Substitutions in a nanobody against a DUF5611 domain protein

The target was a DUF5611 domain-containing protein from Euryarchaeota.

Target sequence: MQEYPVKRTHIKVLPENITAKITEHFGAAPVEKDGWFTISYGALESMQVKLGDAKKSIIIATVSKQGIEDEQVILDTNKRFRRYLDDVTGYSTKERVKKAKSVE

Starting nanobody, numbered sequentially: EVQLVESGGRLVRTGGSLRLSCAASGFTINNYAMGWFRQAPGKEREVVAAIVVQLAIPTHASFVKGRFTISRDNAKNTVYLQMNSLKPEDTAVYYCAANGNGRLYREEEFDYWGQGTQVTVSS

Predicted complex (target, then binder):
């Protein structure tokens, strides 16, 4: 389970975008339960996303399928996941790396 | 700057188990595909397992199916290879490697490499 900070410019739209961007990037309608929005896609048996407690972050829990031999499925899944994160958080993958290092 | 340091390689008996570790520094593994490769004496280096770290999506070579498991710990910036049911043909130097966005099984797509750790499986 990982928490991803959301850029200040994206906090206001976060409650809408947390699900709207799932549909945009994964083409799947999330199922909501107890504040968690859940899909299955590609190499992910499940991806569950919720708002962080302060509504300034998102929390993502993933369960990956085992035994996937088609690496294109894996690469496509990872590409969509990165695009979802970039779009919702307002940070690129590169920017998120810098923020993770600054925490330690 | 960028370093991958493997550890855990040693002599074990056939049927034994071993866990290899690869500690990364100078970059965050979460944005990479990480891989384990091995090279046995007189053979070409070959992919053993790889993982898309951010999603913990693993792939394993068919010759290790059910015996080896790749995993990661983002908090420790480390990947692991759990090796069970070891056989003499698993004897090799095991390398950790990092791949930014290339194909998971192609050695030339990996940007960073460790120095290797020797695994020896005796009869």
């Amino acid at each position: 389970m990982q928490e991803y900070p959301v850029k200040r410019t994206h906090i206001k739209v976060l409650p809408e975008n947390i699900t709207a961007k799932i549909t945009e990037h994964f083409g799947a309608a999330p199922v909501e339960k107890d504040g968690w929005f859940t899909i299955s896609y590609g190499a992910l048996e499940s991806m569950q996303v919720k708002l962080g407690d302060a509504k300034k972050s998102i929390i993502i829990a993933t369960v990956s399928k085992q035994g996937i031999e088609d690496e294109q499925v894996i690469l496509d899944t990872n590409k969509r996941f990165r695009r979802y994160l970039d779009d919702v958080t307002g940070y690129s993958t590169k920017e998120r790396v810098k923020k993770a290092k600054s925490v330690e | 700057e960028v370093q991958l340091v493997e550890s855990g390689g040693r002599l074990v008996r056939t049927g034994g188990s071993l866990r290899l570790s690869c500690a990364a520094s100078g970059f965050t593994i979460n944005n990479y595909a990480m891989g384990w490769f091995r090279q046995a004496p007189g053979k070409e280096r070959e992919v053993v397992a790889a993982i898309v770290v951010q999603l913990a999506i693993p792939t394993h070579a068919s010759f290790v199916k059910g015996r080896f498991t790749i995993s990661r710990d983002n908090a420790k910036n480390t990947v692991y290879l759990q090796m069970n049911s070891l056989k003499p043909e698993d004897t090799a130097v095991y390398y950790c490697a990092a791949n930014g966005n290339g194909r998971l099984y192609r050695e030339e797509e990996f940007d960073y490499w460790g120095q290797g750790t020797q695994v020896t499986v005796s009869s």

All structures and binding changes here were computed predictions, not measurements.

1. Gln54Val + Gly102Met changed a CDR2 glutamine resting on target Phe81 and a CDR3 glycine that grazed target Leu75. Predicted affinity held about level, so the starting design stayed. In a shifted pose, Val54 kept the Phe81 contact and Met102 reached target Arg82 and Thr93, but binder Ala56 lost its backbone hydrogen bond to target Ser64. Gains and losses may have cancelled.

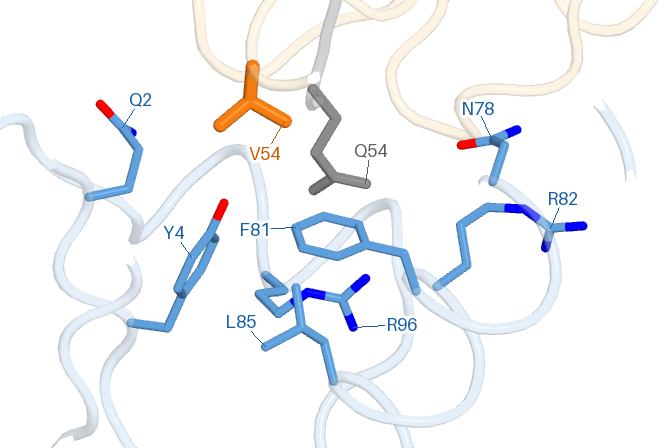
Gln54Val, with the old side chain gray, the new one orange and target residues, including Tyr4 and Phe81, blue. In every panel, a dashed line is a polar contact in that particular model; the description keeps to bonds found in a majority of the models.

2. Ile57Ser + Pro58His + Thr59Leu replaced an isoleucine packed against target Ala43, Ile74 and Thr77, plus two CDR2 neighbors with only glancing contacts. The variant underperformed in silico and was dropped. It could not be placed reliably on the target, perhaps because serine left a largely nonpolar patch uncovered.

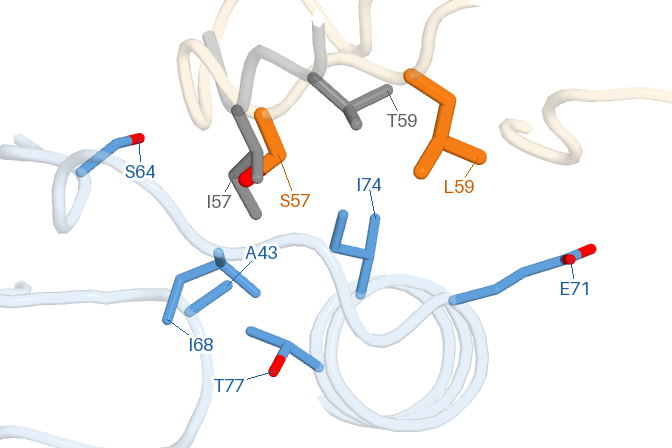
Ile57Ser and Thr59Leu, with target Ala43, Ile68, Ile74 and Thr77.

3. Asn30Asp + Glu109Tyr altered one residue in CDR1 and one in CDR3, neither in steady contact with the target. The pair was predicted to be harmless but no improvement, and was not kept. Asp30 still had no regular partner and Tyr109 only brushed target Glu71.

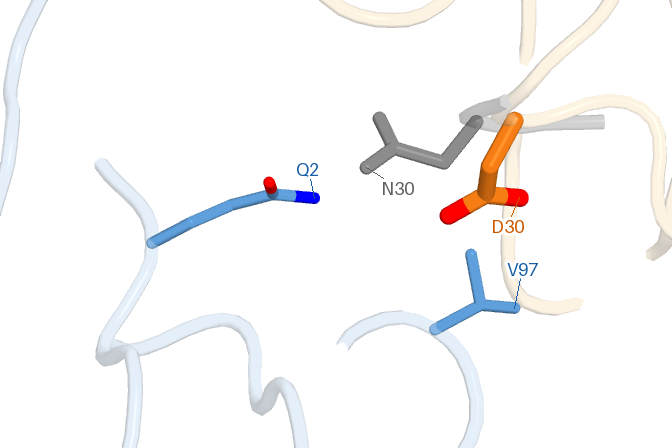
Asn30Asp, with target Gln2 and Val97.

4. Ala56Gln + Ile57Thr + Tyr105His involved the alanine whose backbone bonded to target Ser64, the isoleucine on the target's Ala43/Ile74 patch, and a tyrosine lying against target Glu71. Predicted affinity fell, and no dependable pose emerged. Another polar residue at binder position 57 was a plausible cause, though not an isolated one.

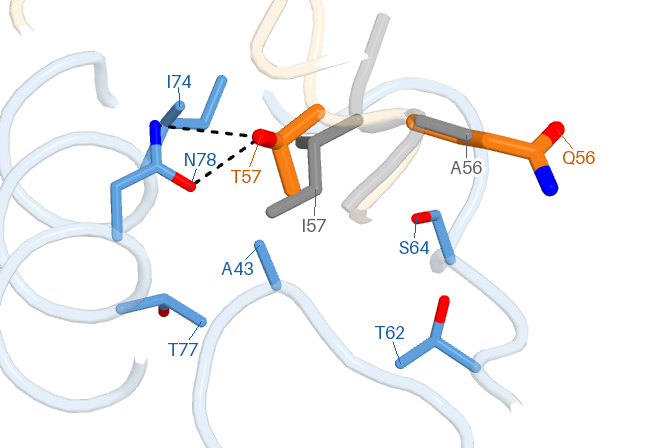
Ile57Thr and Ala56Gln, with target Ala43, Ser64 and Ile74.

5. Leu55Tyr + Tyr105Ala exchanged a leucine nestled among target Leu44, Thr77, Asn78 and Phe81, and the tyrosine on target Glu71. This was predicted to weaken binding. The pose was uncertain, but tyrosine may have crowded the leucine's site, while alanine offered little surface for packing.

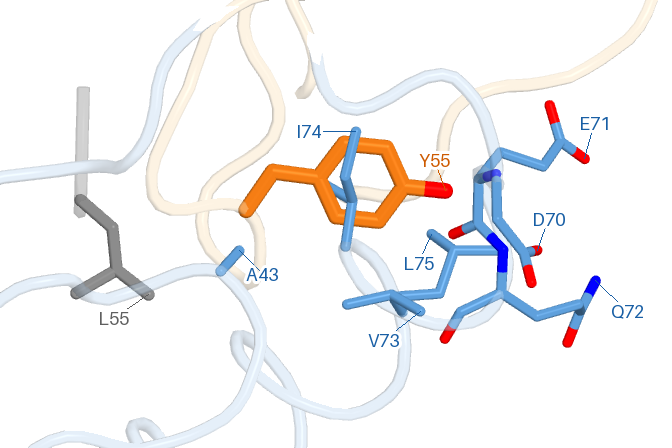
Leu55Tyr laid onto the earlier design's pose, with target Ala43, Glu71 and Ile74.

6. Glu109Tyr alone replaced the CDR3 glutamate that had no steady target contact. It outperformed the starting design in silico and became the best design so far. Tyr109 merely skimmed target Glu71, while binder Ile57 gained target Leu44 and binder Val52 lost target Ile74. Removing a negative charge near Glu71 may have helped, and Asn30Asp apparently offset the benefit in trial 3.

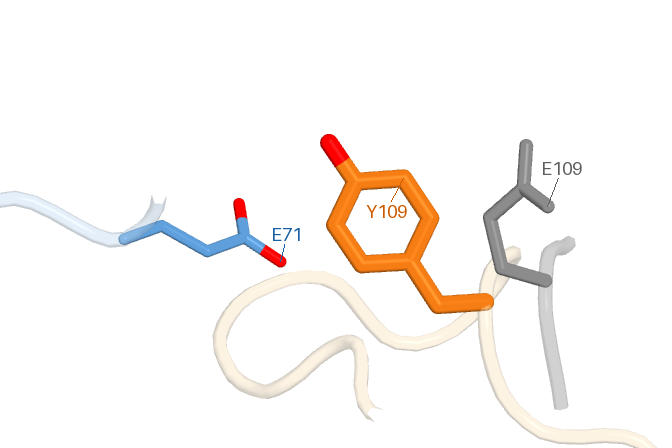
Glu109Tyr, with target Glu71.

7. Gly102Asn + Arg103Tyr changed the glycine near target Leu75 and an arginine that leaned on Leu75 and formed a salt bridge with target Glu71. The pair was predicted to destabilize the complex. Both new residues made only faint contacts, and binder Leu104 lost its backbone hydrogen bond to Glu71. Losing the charge pair probably loosened CDR3 from this target helix.

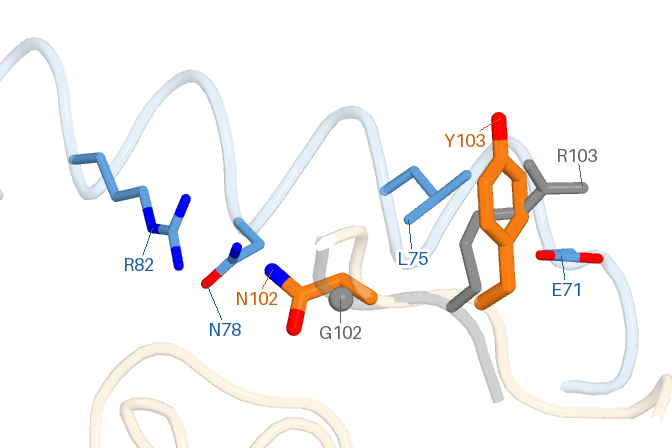
Arg103Tyr and Gly102Asn, with target Glu71, Leu75, Asn78 and Arg82.

8. Gln54Asn + Leu55Trp + Pro58Ser replaced two residues that packed against target Phe81 and made backbone hydrogen bonds to target Gln2 and Thr62, respectively, plus a proline grazing target Ser64. Predicted affinity fell sharply, leaving no trustworthy pose. Tryptophan may have been too bulky, but any of the three could have been responsible.

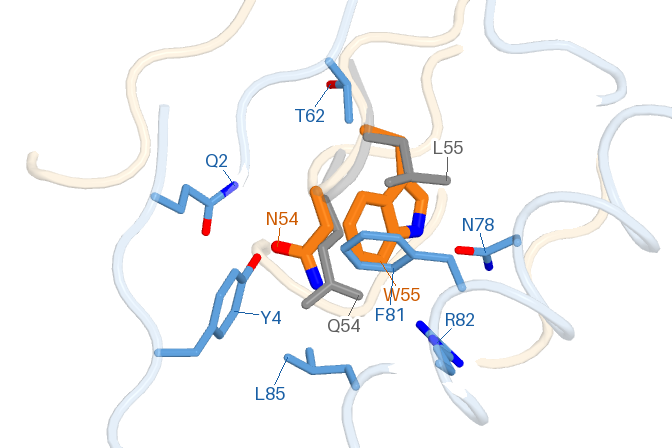
Leu55Trp and Gln54Asn laid onto the earlier design's pose, with target Gln2, Thr62 and Phe81.

9. Asn30Ser + Gly102Tyr changed an asparagine, by now hydrogen-bonded to target Gln2, and the glycine beside target Leu75. The pair was predicted to strengthen binding and was carried forward. Ser30 had no steady contact, Tyr102 lay against target Arg82, and binder Gln54 gained a hydrogen bond to target Tyr4. Aromatic rings pack well against arginine, which may explain the gain.

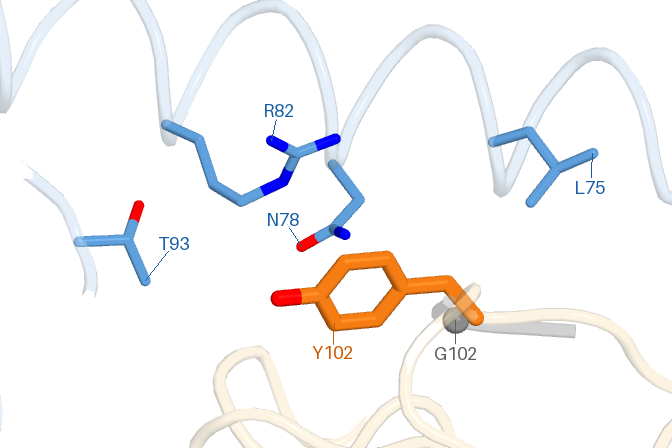
Gly102Tyr, with target Leu75, Asn78, Arg82 and Thr93.

10. Val52His + Ile57Phe + Leu104His swapped three aliphatic residues that all touched target Ile74, with Leu104 also bonding through its backbone to target Glu71. The set was predicted to be very harmful. No reliable pose was found, and three rings, two of them polar, probably fitted poorly around one isoleucine.

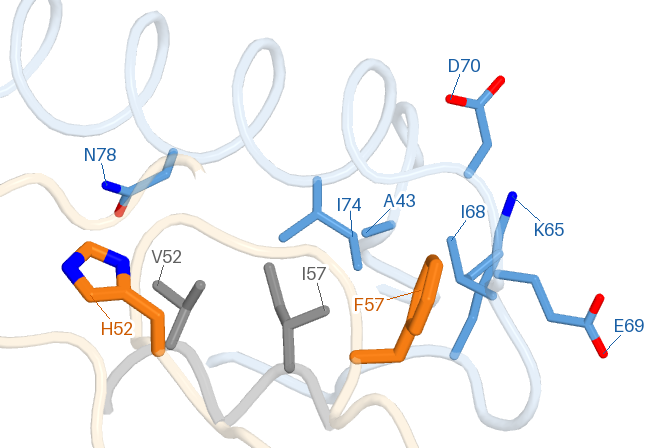
Ile57Phe and Val52His laid onto the earlier design's pose, with target Ala43, Ile74 and Asn78.

11. Tyr102Gly took away the ring lying on target Arg82. The variant underperformed the best design so far by a wide margin in silico. Glycine hardly reached target Leu75, and a salt bridge between binder Lys65 and target Glu69 disappeared. This reversal pointed to the tyrosine, rather than Ser30, as the useful part of trial 9.

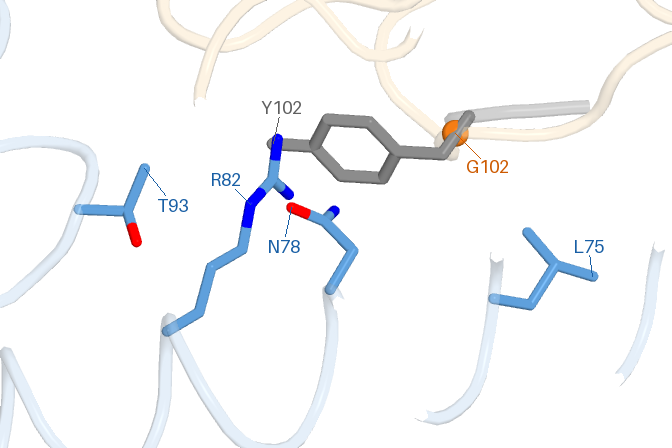
Tyr102Gly, with target Leu75 and Arg82.

12. Val52Ile + Leu55Asn + Leu104Asn changed the valine on target Ile74 and Asn78, the leucine between target Leu44 and Phe81, and the leucine on target Glu71 and Ile74. Together they were predicted to destabilize the complex severely. The pose moved, and although Asn55 hydrogen-bonded to target Asn78, Asn104 disengaged and binder Arg103 lost its salt bridge. The new polar contacts seemingly could not replace two leucines' hydrophobic packing.

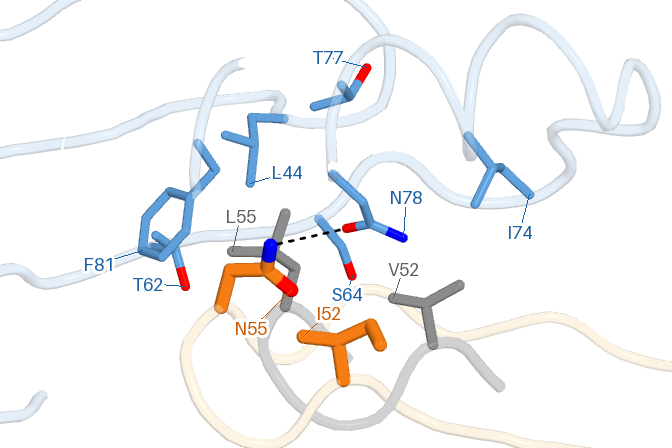
Leu55Asn and Val52Ile, with target Leu44, Ile74, Asn78 and Phe81.

13. Val52Ile + Tyr102Gly enlarged that same valine and removed the ring from target Arg82. Predicted affinity was essentially unchanged, so the trial 9 design stayed. Ile52 touched target Asn78, and a shift in pose broke binder Arg103's salt bridge but brought CDR1 against target Val97 and Ala100. Given trial 11, Ile52 appeared to compensate for the missing tyrosine, possibly through this repositioning.

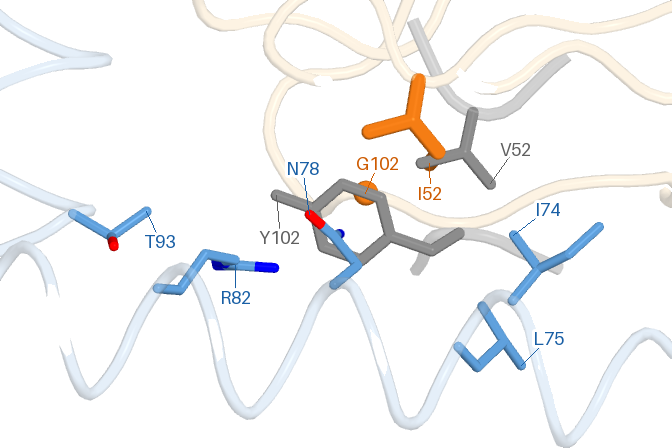
Tyr102Gly and Val52Ile, with target Ile74, Asn78 and Arg82.

14. Ser30Asn + Val52Ile + Ala56Tyr replaced a serine without a steady partner, the valine on target Ile74 and Asn78, and the alanine bonded to target Ser64. Predicted affinity rose substantially, making this the best design so far. Asn30 hydrogen-bonded to target Gln2, Ile52 packed against Ile74, and Tyr56 kept the backbone bond. Binder Gln54 gained a backbone bond to Gln2, and that of binder Leu55 moved from target Ser64 to Thr62. CDR2 may have seated better along the target's strands, though no single substitution could be credited.

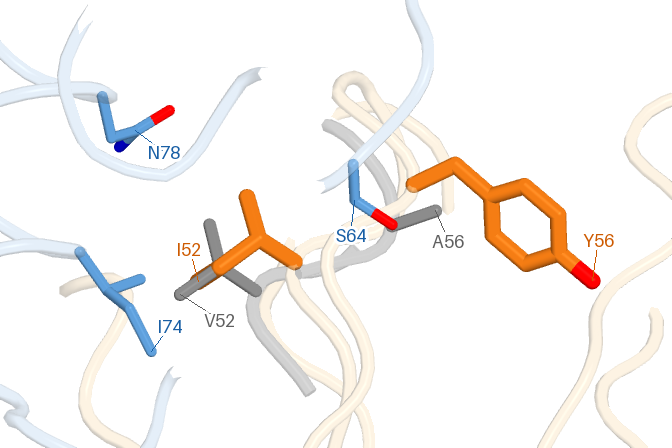
Val52Ile and Ala56Tyr, with target Ser64, Ile74 and Asn78.

15. Pro58Ser changed a proline in only marginal contact with target Ser64. It was predicted to weaken binding greatly. Ser58 made no steady contact, and CDR2's backbone bonds to target Gln2 and Thr62 vanished as binder Leu55 returned to Ser64. Proline's rigidity probably held the loop in shape, and its loss may also have mattered in trials 2 and 8.

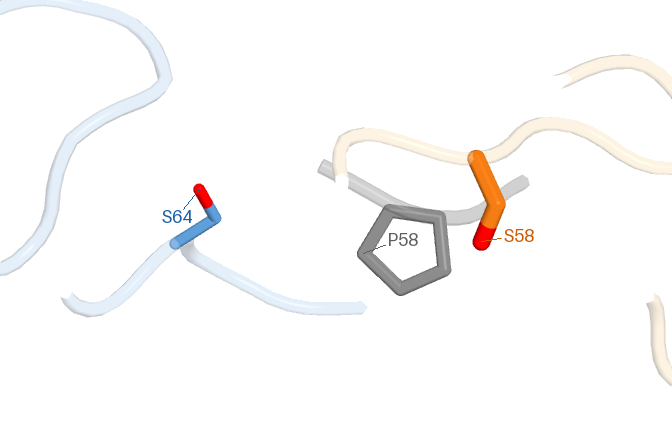
Pro58Ser, with target Ser64.

16. Ile57Val trimmed one carbon from the side chain touching target Ala43, Leu44 and Ile74. This proved strongly harmful in the prediction, and the pose became uncertain. Since variants carrying serine, threonine or phenylalanine here also underperformed, the patch seemed to need isoleucine's shape as well as its hydrophobicity.

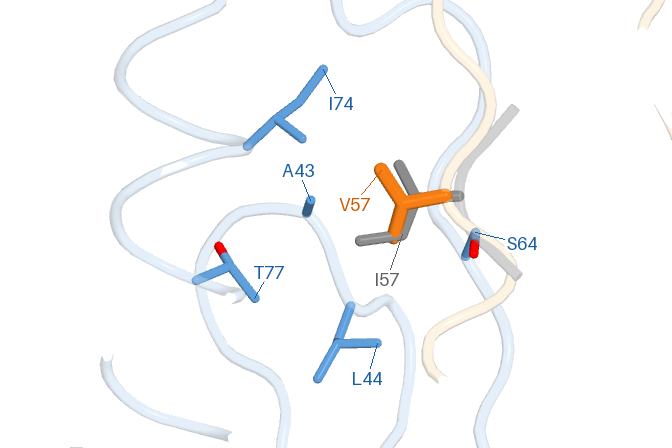
Ile57Val, with target Ala43, Leu44 and Ile74.

17. Asn31Asp + Pro58Ala altered a CDR1 asparagine resting on target Val97 and the proline near target Ser64. Predicted affinity fell steeply. Both positions kept their contacts, while binder Leu55 lost target Thr77 and binder Ile52 gained target Asn78, so contacts explained little. A more flexible CDR2, or a charge against nonpolar Val97, could have been responsible.

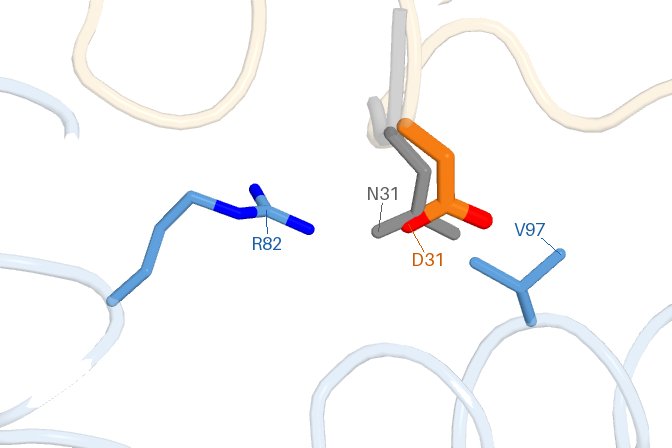
Asn31Asp, with target Arg82 and Val97.

The best design overall came from trial 14 and far outperformed the start in silico. It carried Val52Ile + Ala56Tyr + Gly102Tyr + Glu109Tyr, with Asn30 restored, and its interface was predicted with confidence.

Final sequence: EVQLVESGGRLVRTGGSLRLSCAASGFTINNYAMGWFRQAPGKEREVVAAIIVQLYIPTHASFVKGRFTISRDNAKNTVYLQMNSLKPEDTAVYYCAANGNYRLYREEYFDYWGQGTQVTVSS

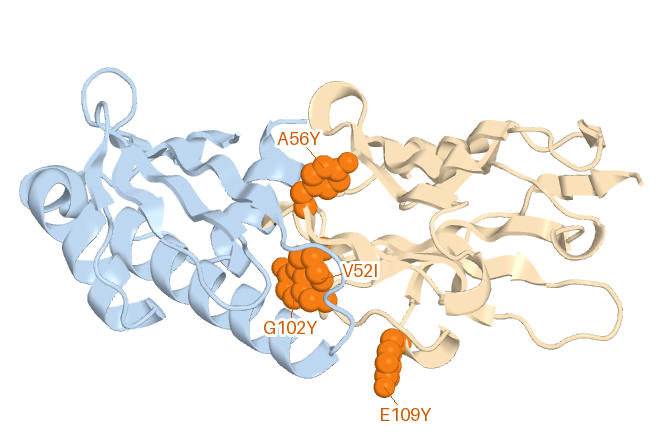
The final complex, with the target pale blue, the binder pale orange and side chains that differ from the start as orange spheres.

Against this target, the predictions favored an aliphatic core on the binder: Leu55 among target Leu44, Thr77, Asn78 and Phe81, with Ile52, Ile57 and Leu104 around target Ile74. The backbone of binder residues 54 to 56 bonded to target Gln2, Thr62 and Ser64, probably braced by binder Pro58. In CDR3, they favored tyrosine at 102 against target Arg82, a positive Arg103 and aromatic Tyr105 at target Glu71, and tyrosine over glutamate at 109.

The clearest things to avoid in the binder were shortening Ile57, replacing Pro58 and removing the Tyr102 ring without a compensating change. Combined substitutions also argued, less directly, against aromatic or polar residues at 55, polar ones at 104, and giving up the charge at 103.